Mutational analysis of a minibinder against a Corynebacterium protein

The target is the Activator of Hsp90 ATPase homologue 1/2-like C-terminal domain-containing protein from Corynebacterium.

Target sequence: MSHQRSPETPEMLSYTISGFISRCPVQVYEAIVDHRQLSRHFATGGAQGRMSAGATVTWDFDDGSGPCTVEVLQAAHSRCLILEWSSPDAGEPAGSTTVEFAFEPANDFTRTKLTITESGWPPTTAGTRKALRECHRWTTMLTGLKAWLEHGVVLGRDLHR

Starting binder sequence: MDEEELEELLEEFGRLYKASKKNPELAELVRENYDKIAELVAPNPKLNDRLEKRIKEIVKAAR

Predicted complex (target, then binder):
Amino acid sequence: MSHQRSPETPEMLSYTISGFISRCPVQVYEAIVDHRQLSRHFATGGAQGRMSAGATVTWDFDDGSGPCTVEVLQAAHSRCLILEWSSPDAGEPAGSTTVEFAFEPANDFTRTKLTITESGWPPTTAGTRKALRECHRWTTMLTGLKAWLEHGVVLGRDLHR
Amino acid sequence: MDEEELEELLEEFGRLYKASKKNPELAELVRENYDKIAELVAPNPKLNDRLEKRIKEIVKAAR
Repeated sequence: MSHQRSPETPEMLSYTISGFISRCPVQVYEAIVDHRQLSRHFATGGAQGRMSAGATVTWDFDDGSGPCTVEVLQAAHSRCLILEWSSPDAGEPAGSTTVEFAFEPANDFTRTKLTITESGWPPTTAGTRKALRECHRWTTMLTGLKAWLEHGVVLGRDLHR
Repeated sequence: MDEEELEELLEEFGRLYKASKKNPELAELVRENYDKIAELVAPNPKLNDRLEKRIKEIVKAAR
């Protein structure tokens, strides 16, 4: 018989990815919150609305998934961005997840380490599959953002055709 | 905000940044100072580009 107390609630799944972009934190942050830039490197079906604290914005991915609504919970310029969203397949019982972007200066402010953490996926077979799919999406976003900011290249359309 | 106002803020950043090379305790104050400048220039792409250029120059000069 274990002497350790069992968790009172199951741990929800989370994952973290990170990468470096050779632009300062201002430029990296703006490439995400400015819907005109986000439409180029990530939401290639169209992003509507600038992300600011309390805003509701819309992302459309040019992949047949349809538009989704994103709630901006926190927007600390050049430092942190926190969102809540429900993908079309978020499913029961999760409903929504939280995505946090952390912007850390590197090389004395000439580069940015961008860290993306999504949490709130149920620890079930269905929740795990969705978390893996979304991890792939955010990893692709990080790669596309780097290509866009450093080289002006839009990978999303080229990658999927 | 205009470019002259940005330069005044960057002079303060530069002094604080140089001091932080001799005193690592100032690292968070440097970041806070940067963040305030970044927030002020956020809506203006021209000033964002200038901020990035000037930060690189300040960092290089402080070596």

All structures and effects on binding described here are computed rather than measured.

The first mutant combines V30A, A38N and E52D. In the starting binder, V30 and A38 on the second helix rest against target F109 and V26 respectively, and E52 on the third meets target R23 and C24. This variant is predicted to be a stronger binder and becomes the incumbent, the design on which further mutations are made. N38 and D52 hydrogen-bond to the target backbone at V26 and C24, while A30 only grazes F109. The new bonds may outweigh losses that include the salt bridge from binder E28 to target R79, although no mutation can be credited alone.

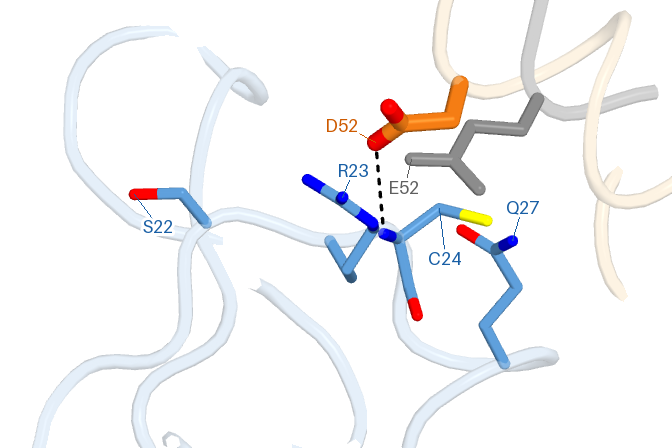
E52D beside target S22, R23, C24 and Q27, with the old side chain gray, the new one orange and target residues blue. These views use one predicted model apiece and draw its polar contacts as dashes; a bond that most other predictions lack is treated as absent in the text.

N48L and D52E alter the third helix, where N48 touches target V26 and D52 bonds to the backbone of target C24. Carrying both, the binder is expected to attach far less firmly. No reliable pose emerges; the longer glutamate may forfeit the backbone bond, or leucine may crowd V26.

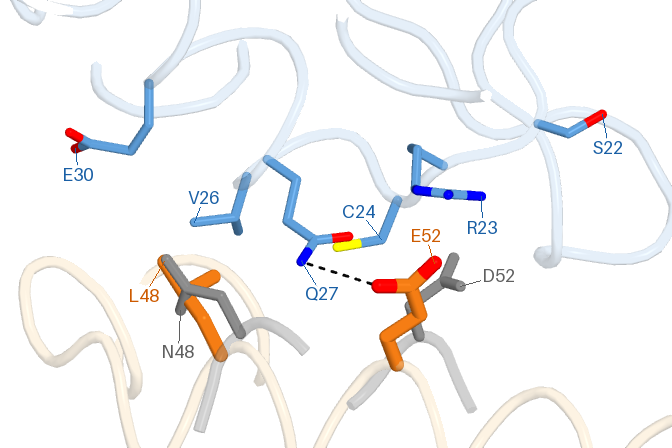
D52E and N48L near target R23, C24, V26 and Q27.

The next mutant carries E39D, D49E and V59A. Binder E39 brushes target R79, D49 hydrogen-bonds to target Q27, and V59 lies against target D108 and T110. Predicted binding is greatly diminished, with no dependable placement. Both acids keep their charge, so altered reach or lost valine packing may be responsible.

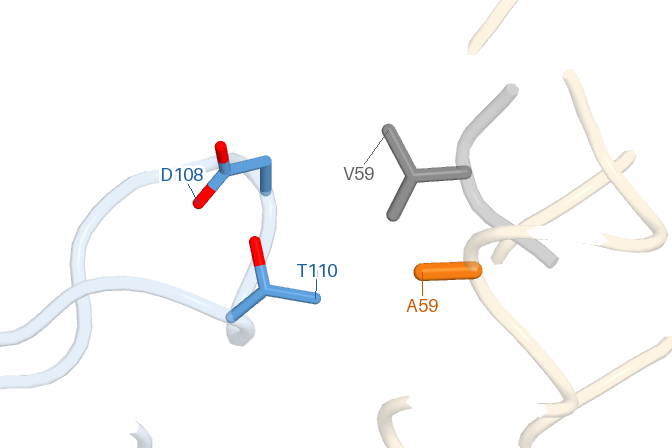
V59A beside target D108 and T110.

N38Y, L51I and V59K replace residues that contact, in turn, target P25 and V26, C24, and D108 and T110. Once they are in the sequence, computed affinity is much lower. The binding geometry is uncertain, but tyrosine and lysine may be too large for sites that held compact side chains.

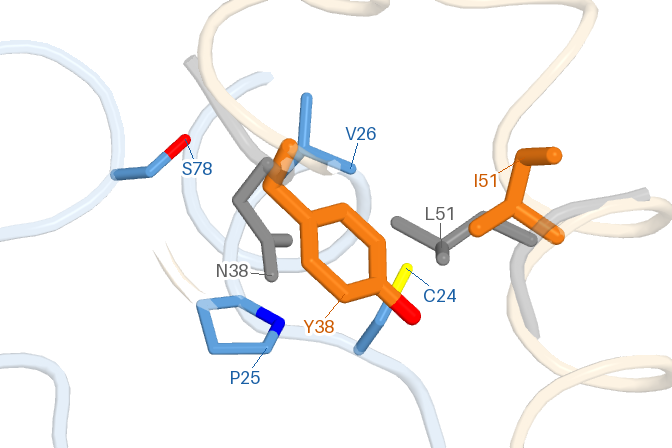
N38Y and L51I laid onto the incumbent's pose, near target C24, P25, V26 and S78.

I55A and K56V shorten neighbours on the third helix. I55 leans on target F109, while K56 touches target T110 and bonds to the backbone of S22, close to the like-charged R23. Swapping in the pair leaves a far weaker predicted binder with no settled pose. Lost packing and hydrogen bonding probably cost more than any relief of repulsion returns.

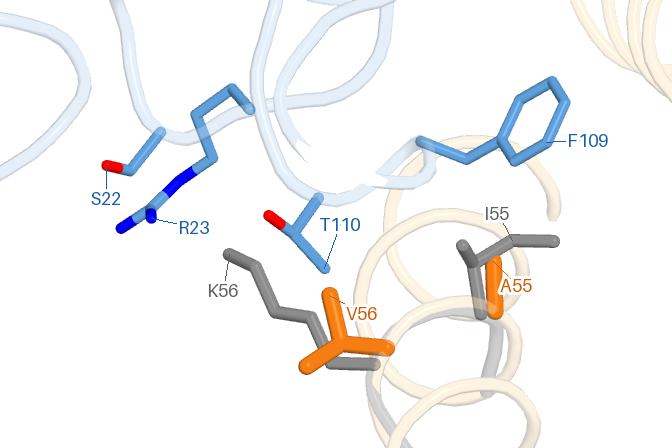
K56V and I55A overlaid on the incumbent's pose, with target S22, R23, F109 and T110.

N48E and I55D put acids where the binder meets target V26 and F109. This variant of the incumbent is modelled as a much weaker binder. Its contacts cannot be assigned, but burying carboxylates against nonpolar side chains is generally costly, because nothing replaces the water they shed.

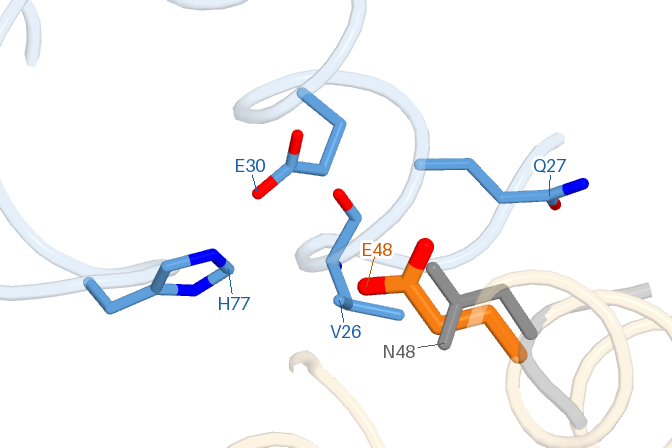
N48E laid onto the incumbent's pose, near target V26, Q27, E30 and H77.

F13V, Y17R and A42H come next. On the first helix, F13 and Y17 both contact target F109, and Y17 also hydrogen-bonds to target D108; A42 on the second touches target H77. With these mutations, the binder is predicted to attach far less firmly. No pose is trustworthy, though removing both aromatic rings plausibly dismantles the pocket around F109.

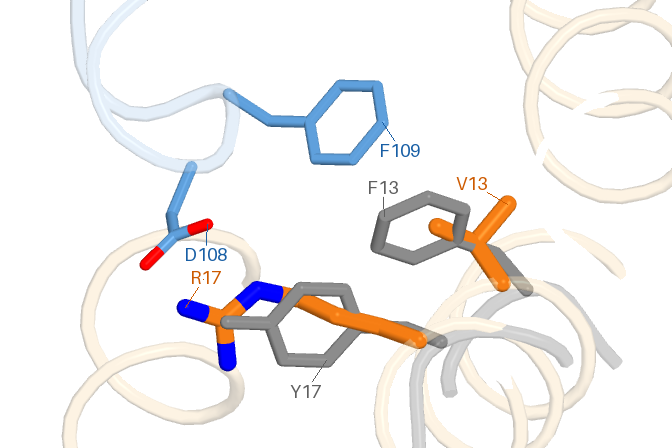
Y17R and F13V overlaid on the incumbent's pose, beside target D108 and F109.

F13M, N38A and D49Y change a ring that meets target F109 and the side chains that hydrogen-bond to the target's V26 backbone and Q27. Modelled binding is sharply diminished, and the complex is poorly defined. The starting binder accommodates A38, which casts more suspicion on the other mutations.

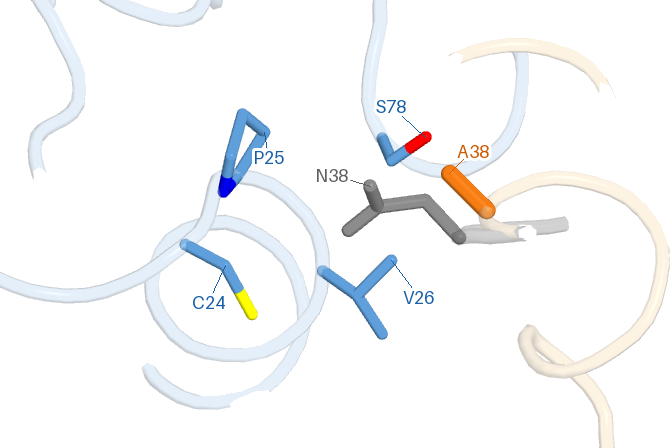
N38A near target C24, P25, V26 and S78.

F13V and D49R revisit the contacts with target F109 and Q27. With both in place, expected affinity is far lower, and no convincing pose appears. Valine may leave a gap beside F109, and arginine cannot accept a hydrogen bond as aspartate can, but the effects are not separable.

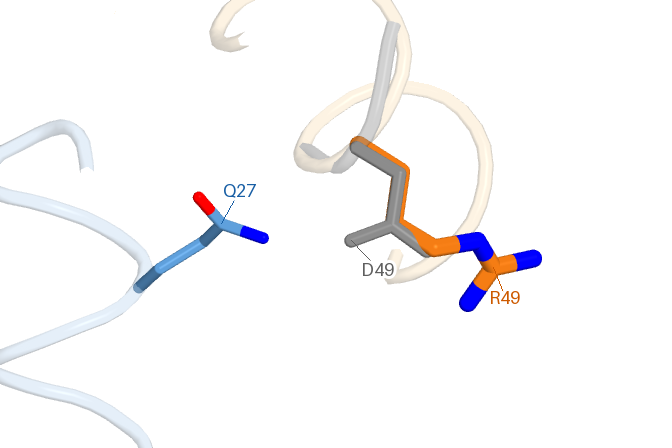
D49R laid onto the incumbent's pose, beside target Q27.

N38V and D52F put nonpolar side chains in place of those bonded to the target backbone at V26 and C24. The exchange yields a stronger predicted binder, which becomes the incumbent. F52 spreads across target S22, R23, C24, Q27 and T110, while V38 skims V26 and S78. Binder N48 takes over the bond to V26 and P45 reaches target E30, although Y17 loses target D108. Broad packing by the ring may more than repay the polar contacts given up.

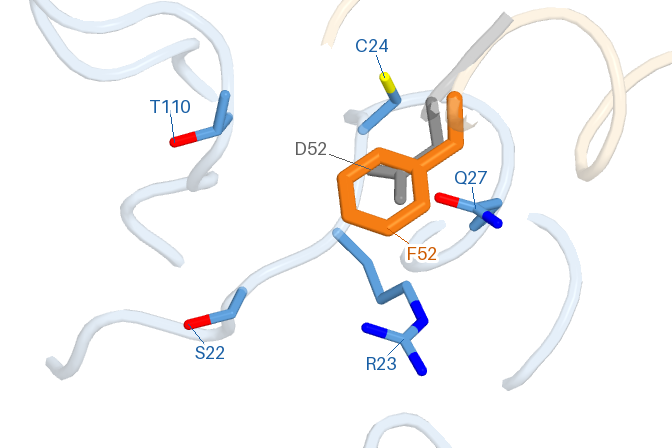
D52F among target S22, R23, C24, Q27 and T110.

In the mutant with Y17M, A30L and K56N, the outgoing Y17 rests on target F109, while A30 and K56 lightly touch target F109 and T110 respectively. This variant is computed to be a far weaker binder than the incumbent. The pose shifts: L30 presses on target D108 and F109, M17 makes only glancing contact, and N56 bonds to target Q27. Losing a ring and adding bulk beside F109 may displace the binder.

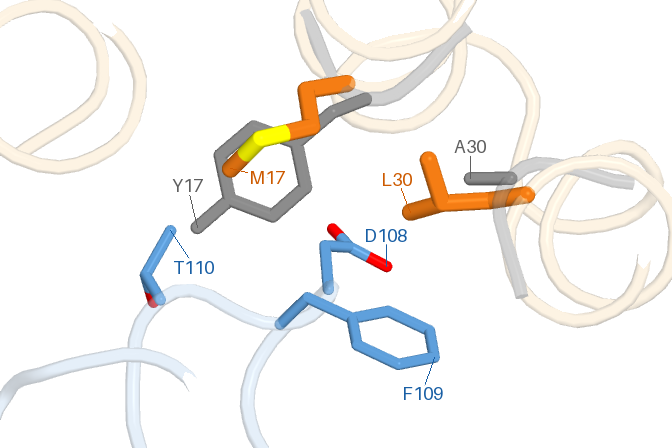
Y17M and A30L near target D108, F109 and T110, with the incumbent laid onto the new pose.

D35L and N48A replace a second-helix aspartate that forms a salt bridge with target R79 and the asparagine bonded to the backbone of target V26. Carrying them, the binder is expected to attach more firmly, and it becomes the incumbent. L35 lies on target P105, A48 fits against target V26 and Q27, and binder R31 gains a bond to the P105 backbone. Close nonpolar packing may be worth more here than polar interactions that compete with water.

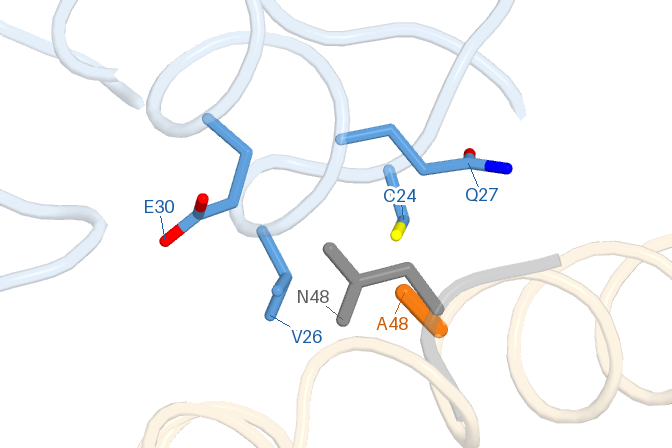
N48A near target C24, V26, Q27 and E30.

A42S and F52A alter the contact with target H77 and the ring spanning target S22 to C24, Q27 and T110. Predicted binding is diminished. S42 adds hydrogen bonds to target H77 and S78, but A52 reaches only C24, suggesting that the bonds do not make up for the uncovered surface.

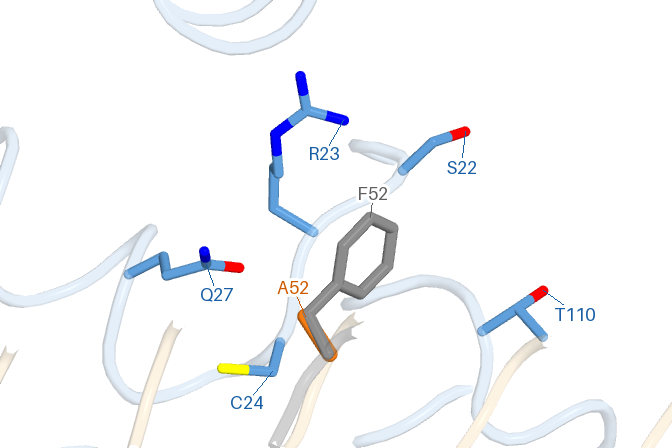
F52A among target S22, R23, C24, Q27 and T110.

A30V, Y34F and E57K follow. Binder A30 grazes target F109, Y34 sits against target P25, P105 and F109, and E57 has no lasting target contact. Once these mutations are present, modelled affinity is much lower. The binder adopts a different pose, with V30 on target T143 and F34 on target H136. The contacts do not explain the move.

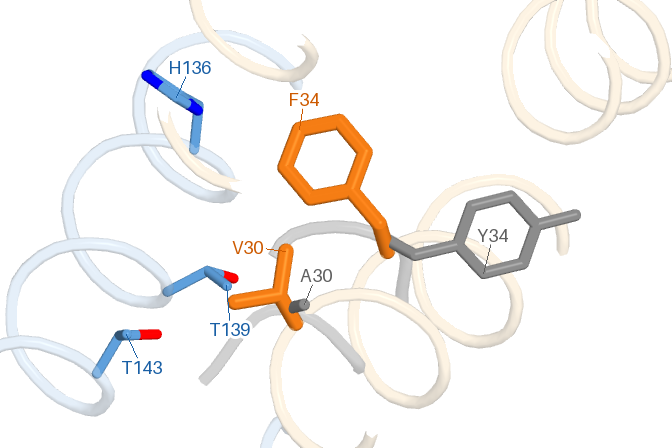
Y34F and A30V near target H136, T139 and T143, with the incumbent laid onto the new pose.

A42I and F52M return to the alanine against target H77 and the ring over the target patch around C24. Swapping them in leaves a weaker predicted binder. I42 still touches H77, and M52 keeps target R23, C24 and T110 but misses S22 and Q27. A flexible chain may cover this patch less well than a flat ring, though I42 could contribute.

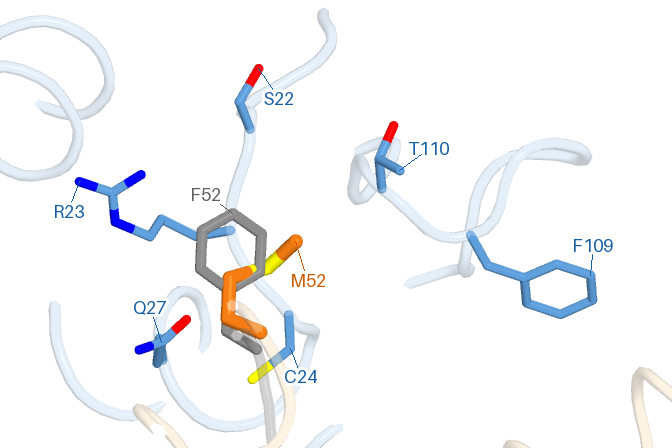
F52M among target S22, R23, C24, Q27, F109 and T110.

Y34A and A48L shrink the residue on target P25, P105 and F109 and enlarge the one against target V26 and Q27. Relative to the incumbent, this mutant is predicted to be a far weaker binder. It cannot be placed reliably; a cavity at binder position 34 and crowding at 48 are both plausible.

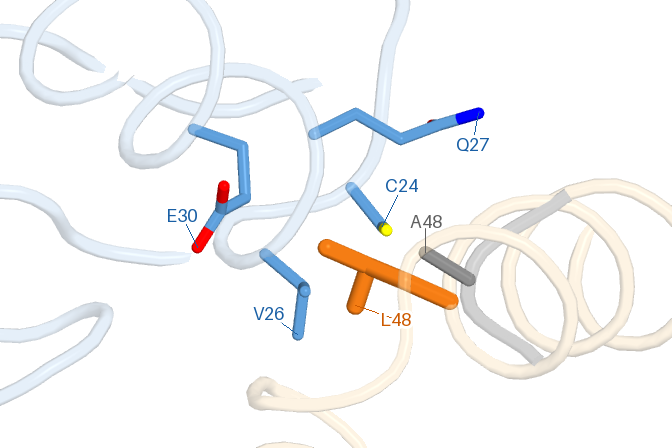
A48L overlaid on the incumbent's pose, near target C24, V26, Q27 and E30.

The best design overall carries V30A, D35L, A38V, N48A and E52F relative to the start. It is predicted to bind far better than the starting binder, and its interface is modelled with confidence.

Final binder sequence: MDEEELEELLEEFGRLYKASKKNPELAELARENYLKIVELVAPNPKLADRLFKRIKEIVKAAR

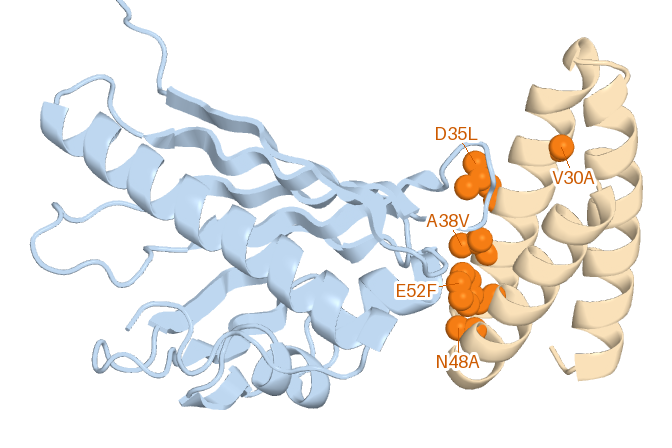
The final complex, with the target pale blue, the binder pale orange and side chains that differ from the start as orange spheres.

The predictions favor a largely nonpolar binding face. Binder F13, Y17, R31, Y34 and I55 surround target F109, while R31, Y34 and L35 cover target P105. An aromatic ring at binder position 52 gives the broadest coverage of the patch around target C24. Compact side chains appear to suit positions 38, 42 and 48, facing target P25, H77 and V26, and binder D49 retains a hydrogen bond to target Q27, with K56 and V59 against target T110.

The same predictions argue against stripping the rings around target F109, shrinking or charging binder I55, trimming F52, or placing bulky residues at binder positions 30, 38 and 48. Because the mutations come in groups, each preference is an inference, but together they favor close, extensive packing over preserving every hydrogen bond or salt bridge.